# Tracing side-chain changes in an antibody Fv against a DUF2604 protein

## The starting design

The design is an antibody Fv modelled against a DUF2604 domain-containing protein from Mesorhizobium, or possibly one domain of it.

Target sequence: MKKLNETSTTAAGQATGSKNKITLIIVVNGDPVSVDANVNAPLHTVIGKALEMSGNVGQPPENWELKDAAGNVLDASKKIEDLGLVAGTKLFLSLRAGAAG

Starting design: VH: DVQLQESGPSLVKPSQTLSLTCSVTGDSITNGNWSWIRKFPGNRLEYMGYVWLSGSAYYNPSLKSRISITRDTSKNQYYLDLNSVTTEDTATYYCANRRGTYWGQGTLVTVSA VL: DIVLTQSPATLSVTPGNSVSLSCRASQSVIFMLHWYQQKSHESPRLLIKFANTLESGIPSRFSGSGSGTDFTLSINSVETEDFGMYFCQQLFKQPNTFGGGTKLEIK

Predicted starting complex, target first:
Amino acid sequence: MKKLNETSTTAAGQATGSKNKITLIIVVNGDPVSVDANVNAPLHTVIGKALEMSGNVGQPPENWELKDAAGNVLDASKKIEDLGLVAGTKLFLSLRAGAAG
Amino acid sequence: DVQLQESGPSLVKPSQTLSLTCSVTGDSITNGNWSWIRKFPGNRLEYMGYVWLSGSAYYNPSLKSRISITRDTSKNQYYLDLNSVTTEDTATYYCANRRGTYWGQGTLVTVSA
Amino acid sequence: DIVLTQSPATLSVTPGNSVSLSCRASQSVIFMLHWYQQKSHESPRLLIKFANTLESGIPSRFSGSGSGTDFTLSINSVETEDFGMYFCQQLFKQPNTFGGGTKLEIK
């Protein structure tokens, strides 16, 4: 029974089902939410989802920034997979300095 | 300070649509995500889904196309519609916020011929 | 779906004694787990959020521990008002499933 090899193979980057999705923990001003994200998508796609899930709708997504656990601001234009993010990674989402109205 | 209250019928016939209302006071429903959860006889809880400001909703796949969760921000209410009910949908239905800090008192809905 | 298995199903205790309730997840939920209490004819009440954080207004005799797949709710010196059902809920993946519950009853 050779099940393992045939379930993951795709041509032209068309992955099967949820293989290309990971769950990230996004802490929005101290409130963690779980966001499912496509690893082939830019990281900024996570910001809007996290804001909706946490009920933070007063500021547009561009006024927010994501940091890793070490405090480094991440380049949200990069693909999630290119940033080395894996399932369960905790990122911190907060308003940029001076964005609070 | 935030309070949630379920309202709607306590008896629904099989094949009909179960429709419930959650009235929210003490906060605007635009300030969060609002859920429906049900408790079956035998103490099993099922997370049914939630809705947020954009009108987007998440639905438990176990309910598939039978469920709809909507809201009316002018009335500060959100709603559950469950289509094509059977006796297996008999449960106590709760509205709650996503964080689980506020719950309604629950309403028993019996599905019976 | 992530399955949460709570044990024991029923726990009988004399008031004043301490107890521990178990919740085991079928896959890791990291720390994304809540504990609720539900007494007869009442709504669920959040006790512990995110594995180990006590909700505001909950007595300090309640505590939570664990991560990954194994979680514990501890009640030091059980009081008569603590009897009822206890549920865990995971918030890591949708649907945010609940455990089957543990009934805490007087011995």

Residues are numbered sequentially along each chain, not by an antibody convention. All structures and binding effects here come from assessing computer-built interfaces, and none is measured.

The light chain lies mainly against the target's strands. Light Phe31, Met32, Phe50 and Phe92 together cover target Thr23, Ile25, Pro32, Val33 and Lys90, while the backbones of light Leu91 and Phe92 hydrogen-bond to target Ser34. The heavy chain meets a helix, where heavy Asn33 and Trp52 engage target Glu52 and Met53. Heavy Arg99 forms a salt bridge with target Asp31.

Each trial modifies the working design, the best one so far, and is compared with it.

## Trial 1: light F50L

If you make light F50L, predicted binding drops sharply. Light Phe50, in CDR-L2, rests on target Pro32, whereas the leucine variant cannot be placed reliably. Aromatic faces stack well on proline rings, and a branched leucine may be a poor substitute. Phe50 stays.

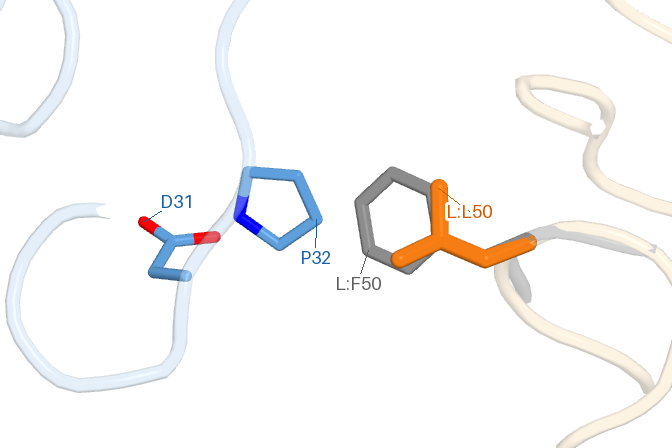
Light F50L, laid onto the earlier design's pose beside target Asp31 and Pro32, with the old side chain gray, the new one orange and target residues blue. The close-ups each come from a single predicted structure, whose polar contacts are dashed; some don't hold up in repeat predictions, and the text doesn't count them.

## Trial 2: light L91F

Light L91F seems to diminish predicted affinity greatly. Light Leu91, in CDR-L3, bonds to target Ser34 through its backbone, and with phenylalanine no dependable binding arrangement emerges. Phenylalanine has the same backbone groups, so its bulk may be disturbing the loop that presents them. Leu91 stays.

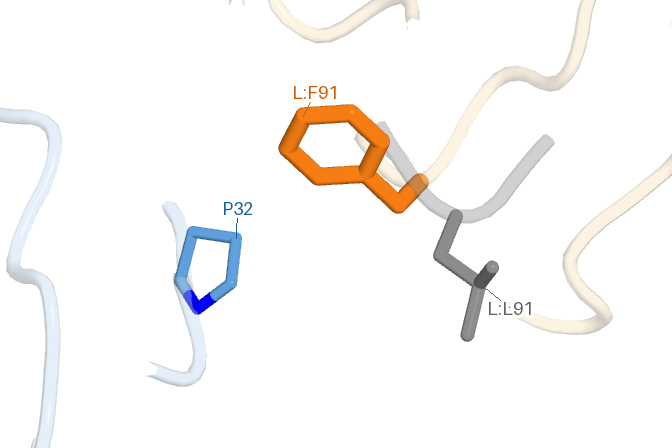
Light L91F near target Pro32.

## Trial 3: heavy T30D

Under heavy T30D, modelled binding is much worse. Heavy Thr30, in CDR-H1, only grazes target Val57, yet the aspartate variant has no trustworthy placement. So small a contact does not explain the loss, and the change is discarded.

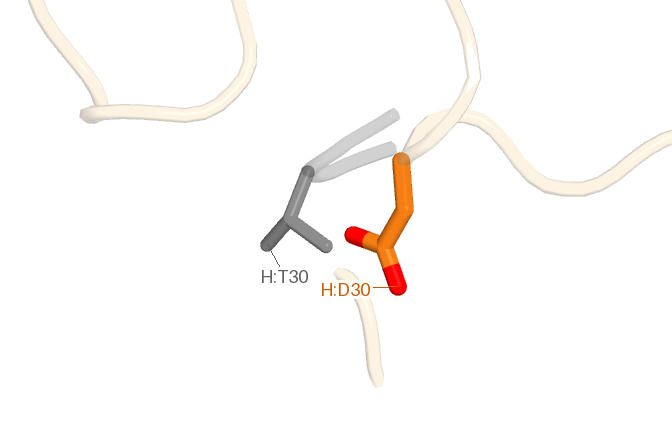
Heavy T30D, with no target residue close enough to be drawn.

## Trial 4: heavy S54T, heavy R98Y and light L91F

Heavy S54T, heavy R98Y and light L91F are evaluated together, and the prediction is strongly unfavorable. Beforehand, heavy Ser54 brushes target Glu52, heavy Arg98 lies at the edge of target Val33 and Met53, and light Leu91 bonds to target Ser34. Afterwards the complex is too uncertain to read. Since L91F alone causes a large predicted loss, the heavy changes cannot be judged. None is kept.

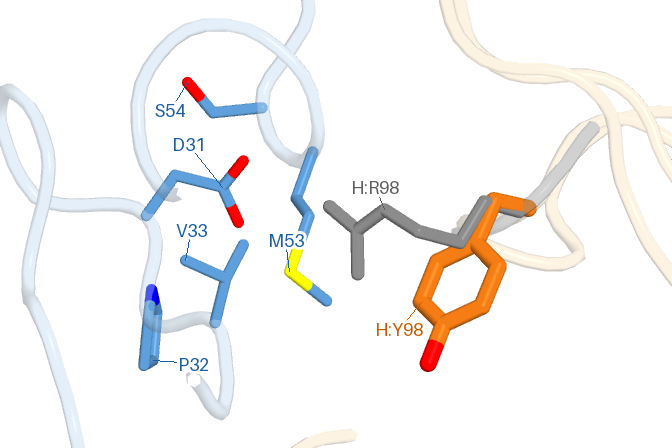
Heavy R98Y, laid onto the earlier design's pose, among target Asp31, Pro32, Val33, Met53 and Ser54.

## Trial 5: heavy W52F

Here heavy W52F is examined, and predicted binding is enhanced. Heavy Trp52, in CDR-H2, lies against target Glu52 and hydrogen-bonds to it. Phenylalanine gives up that bond but touches both Glu52 and Met53. Elsewhere, heavy Leu53 gains contact with target Gly55, and light Lys93 loses a hydrogen bond to target Thr23. The smaller ring may fit the helix more comfortably. Phe52 enters the working design.

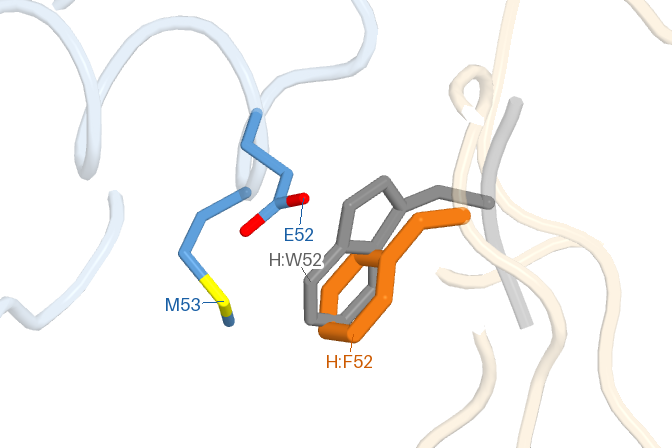
Heavy W52F beside target Glu52 and Met53.

## Trial 6: heavy N33P

For heavy N33P, the model expects binding to rise. Heavy Asn33, in CDR-H1, hydrogen-bonds to the backbone of target Glu52 and Met53, while proline simply sits against Met53. Heavy Arg99 gains a bond to the backbone of target Ser54, although heavy Leu53 leaves target Gly55 and heavy Arg98 loses a salt bridge to target Asp31.

A compact, nonpolar ring suits a methionine neighbor and may also stiffen the loop, which could outweigh the lost bonds. Pro33 is carried forward.

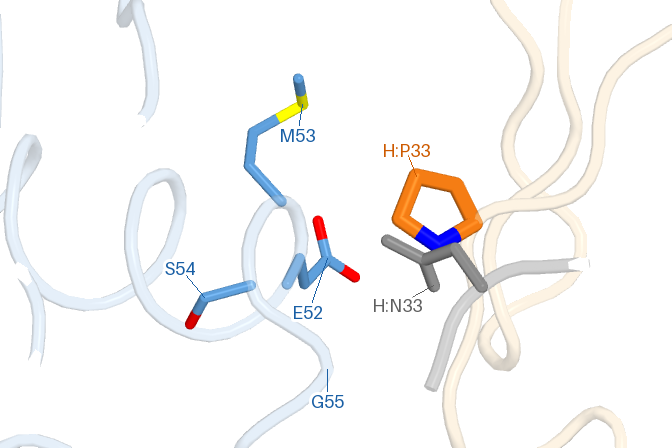
Heavy N33P near target Glu52, Met53, Ser54 and Gly55.

## Trial 7: heavy L53G, heavy R99K and light I30V

If you make heavy L53G, heavy R99K and light I30V together, predicted binding goes up. Heavy Leu53 touches target Val57, but glycine has no lasting contact. Heavy Arg99 bonds to and rests against target Ser54, whereas lysine just skirts target Asp31. Light Val30 retains isoleucine's contact with target Ile25 but no longer reaches Gly88.

Meanwhile, heavy Arg98 regains its salt bridge to target Asp31. Trimming these side chains may let the interface settle, but no single change can be credited. All three join the working design.

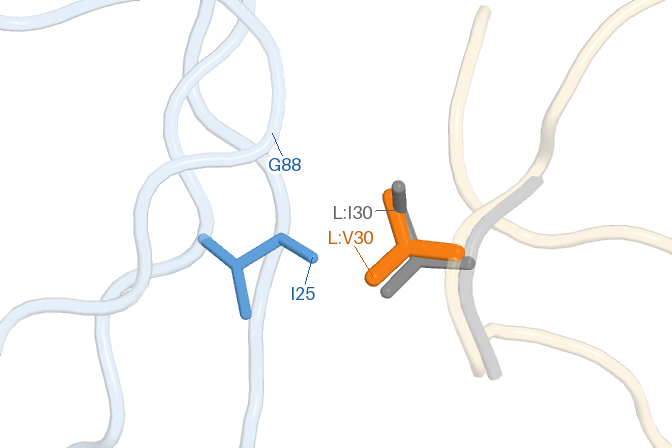
Light I30V beside target Ile25 and Gly88.

## Trial 8: light F92S

Light F92S seems to cut predicted affinity severely. Light Phe92, in CDR-L3, covers target Thr23, Ile25 and Gly88. Serine preserves the backbone bond to target Ser34 but loses all that packing, and the Fv shifts on the target. The ring probably anchors the loop in a way the bond alone cannot. Phe92 stays.

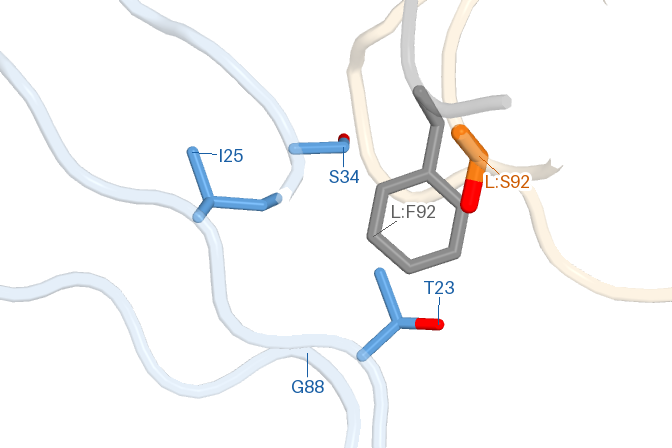
Light F92S among target Thr23, Ile25, Ser34 and Gly88.

## Trial 9: heavy N31D

Under heavy N31D, modelled binding is essentially unaffected. At this CDR-H1 position, asparagine and aspartate both make only glancing contact with target Gly55 and Val57. The added charge probably remains in solvent. The working design keeps Asn31.

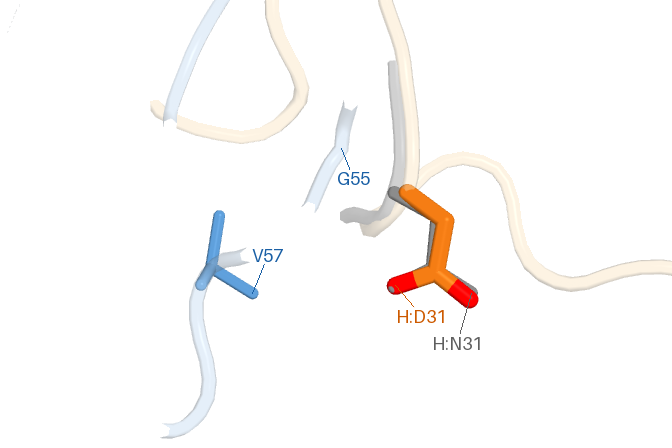
Heavy N31D near target Gly55 and Val57.

## Trial 10: light F31Y

Light F31Y is evaluated, and the prediction is neutral. Both rings at this CDR-L1 position lie against target Ile25, Pro32 and Lys90. The shared aromatic face appears to do the work, with no evident benefit from the hydroxyl. Phe31 stays.

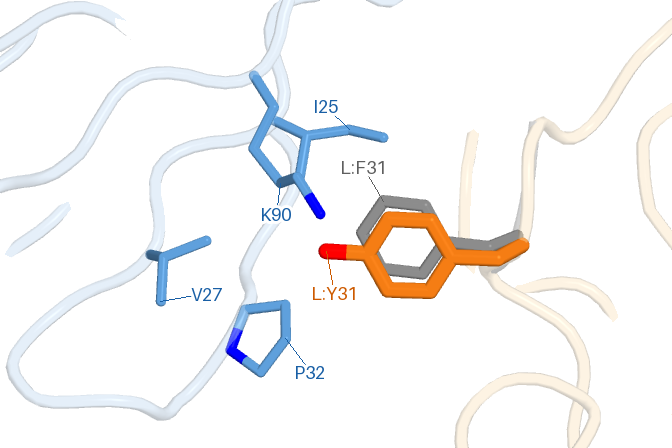
Light F31Y among target Ile25, Val27, Pro32 and Lys90.

## Trial 11: heavy P33L, F52Y and G53L

Here heavy P33L, F52Y and G53L are examined together, and predicted binding is diminished. Heavy Leu33 touches target Met53 as proline does, and heavy Tyr52 retains contact with target Glu52 and Met53. Heavy Leu53 adds a marginal approach to target Val57 that glycine lacks. These similar contacts leave the loss unexplained. Extra bulk or a looser loop could contribute, but no change is isolated, and none is kept.

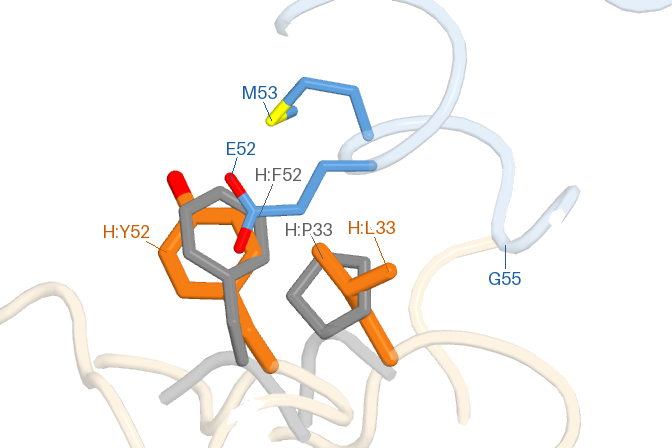
Heavy F52Y and P33L near target Glu52, Met53 and Gly55.

## Trial 12: heavy F52I

For heavy F52I, the model expects binding to hold. Isoleucine stays against target Glu52 but loses phenylalanine's contact with Met53, and heavy Ser54 loses its hydrogen bond to target Glu52. A medium-sized hydrophobic side chain apparently suffices, even without a ring. With no clear gain, Phe52 stays.

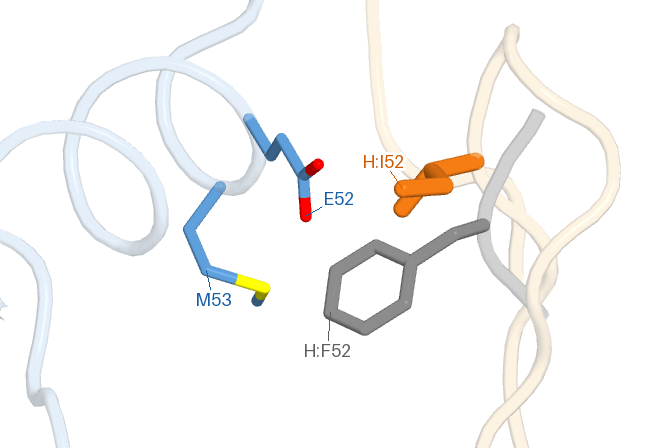
Heavy F52I beside target Glu52 and Met53.

## Trial 13: heavy K99L

If you make heavy K99L, predicted binding falls steeply. At this CDR-H3 position, lysine and leucine each make only slight contact with target Asp31, so packing offers no explanation. Electrostatics might: lysine, like the earlier arginine, puts positive charge near the aspartate, and such attraction needs no close contact. Lys99 stays.

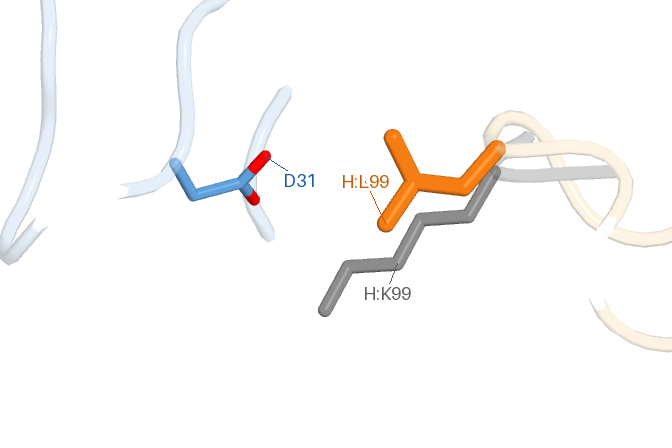
Heavy K99L near target Asp31.

## Trial 14: heavy F52W

Heavy F52W seems to weaken predicted affinity considerably. Tryptophan touches target Glu52 and Met53 just as phenylalanine does, without its original hydrogen bond. The contacts do not account for the loss, but the direction agrees with trial 5. Given that isoleucine is tolerated, the double ring may simply be too large. Phe52 stays.

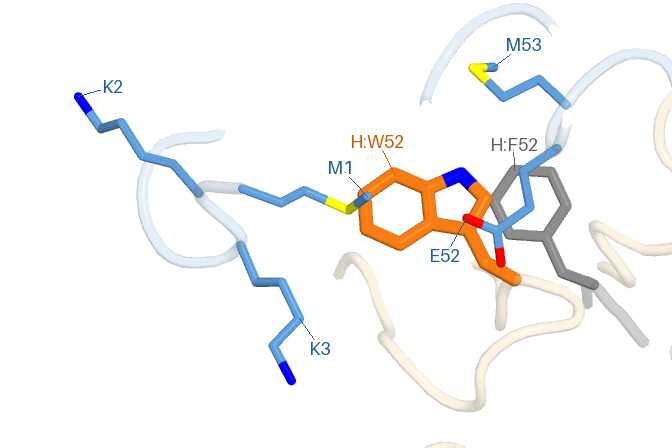
Heavy F52W with target Glu52 and Met53, and the N-terminal Met1, Lys2 and Lys3.

## Trial 15: heavy S56D

Under heavy S56D, modelled binding is about the same. Heavy Ser56, in CDR-H2, has no persistent target contact, while aspartate brings a negative charge close to target Glu52. Water may screen the repulsion at this edge. Ser56 stays.

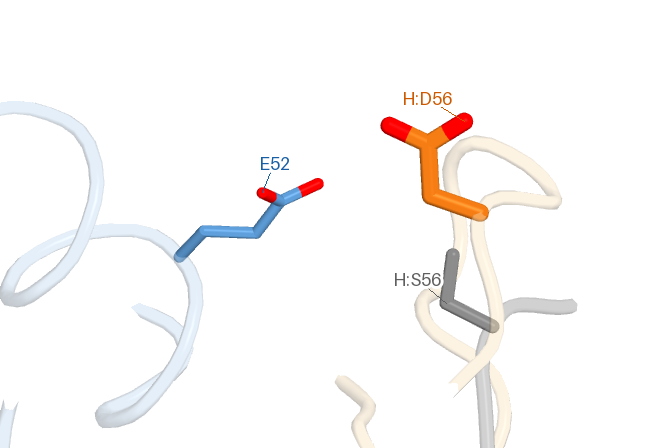
Heavy S56D near target Glu52.

## Trial 16: light F92Y

Light F92Y is evaluated, and the predicted effect is neutral. Tyrosine preserves the packing on target Thr23, Ile25 and Gly88 and the backbone bond to Ser34, and it adds a hydrogen bond to the Gly88 backbone. That bond may only repay the cost of taking the hydroxyl out of water. Phe92 stays.

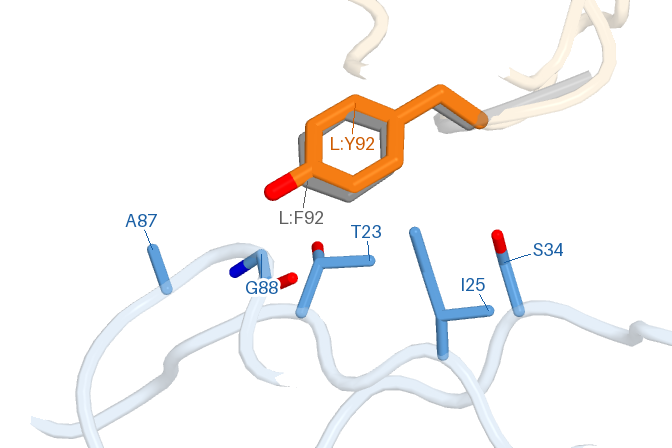
Light F92Y among target Thr23, Ile25, Ser34, Ala87 and Gly88.

## The final design

The best design comes from trial 7 and carries heavy N33P, W52F, L53G and R99K with light I30V. It is predicted to bind far better than the starting design, with a confidently modelled interface.

Final design: VH: DVQLQESGPSLVKPSQTLSLTCSVTGDSITNGPWSWIRKFPGNRLEYMGYVFGSGSAYYNPSLKSRISITRDTSKNQYYLDLNSVTTEDTATYYCANRKGTYWGQGTLVTVSA VL: DIVLTQSPATLSVTPGNSVSLSCRASQSVVFMLHWYQQKSHESPRLLIKFANTLESGIPSRFSGSGSGTDFTLSINSVETEDFGMYFCQQLFKQPNTFGGGTKLEIK

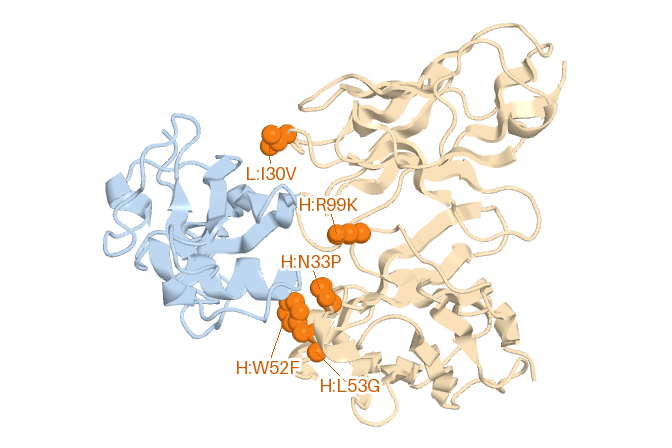
The whole final complex, with the target pale blue, the binder pale orange and side chains that differ from the start as orange spheres.

## What this target wants from a binder

On the target's strands, the predictions favor aromatic cover: phenylalanine at light 50 over target Pro32, and phenylalanine or tyrosine at light 31 and 92 around target Ile25. Light Val30 and Met32 complete this patch, and the backbones of light 91 and 92 bond to target Ser34. The predictions disfavor leucine at light 50, phenylalanine at light 91 and serine at light 92.

At the helix, they favor nonpolar side chains of modest size: proline at heavy 33 and phenylalanine or isoleucine at heavy 52, rather than tryptophan. Heavy Tyr50 adds packing on target Met53, and heavy Ser54 bonds to target Glu52, though that bond appears dispensable.

Near target Asp31, they favor positive charge. Heavy Arg98 forms the salt bridge and also engages target Met53, while lysine at heavy 99 is much preferred to leucine. Aspartate is tolerated at heavy 31 and 56 but strongly disfavored at heavy 30, so a position with little target contact is not necessarily free to change.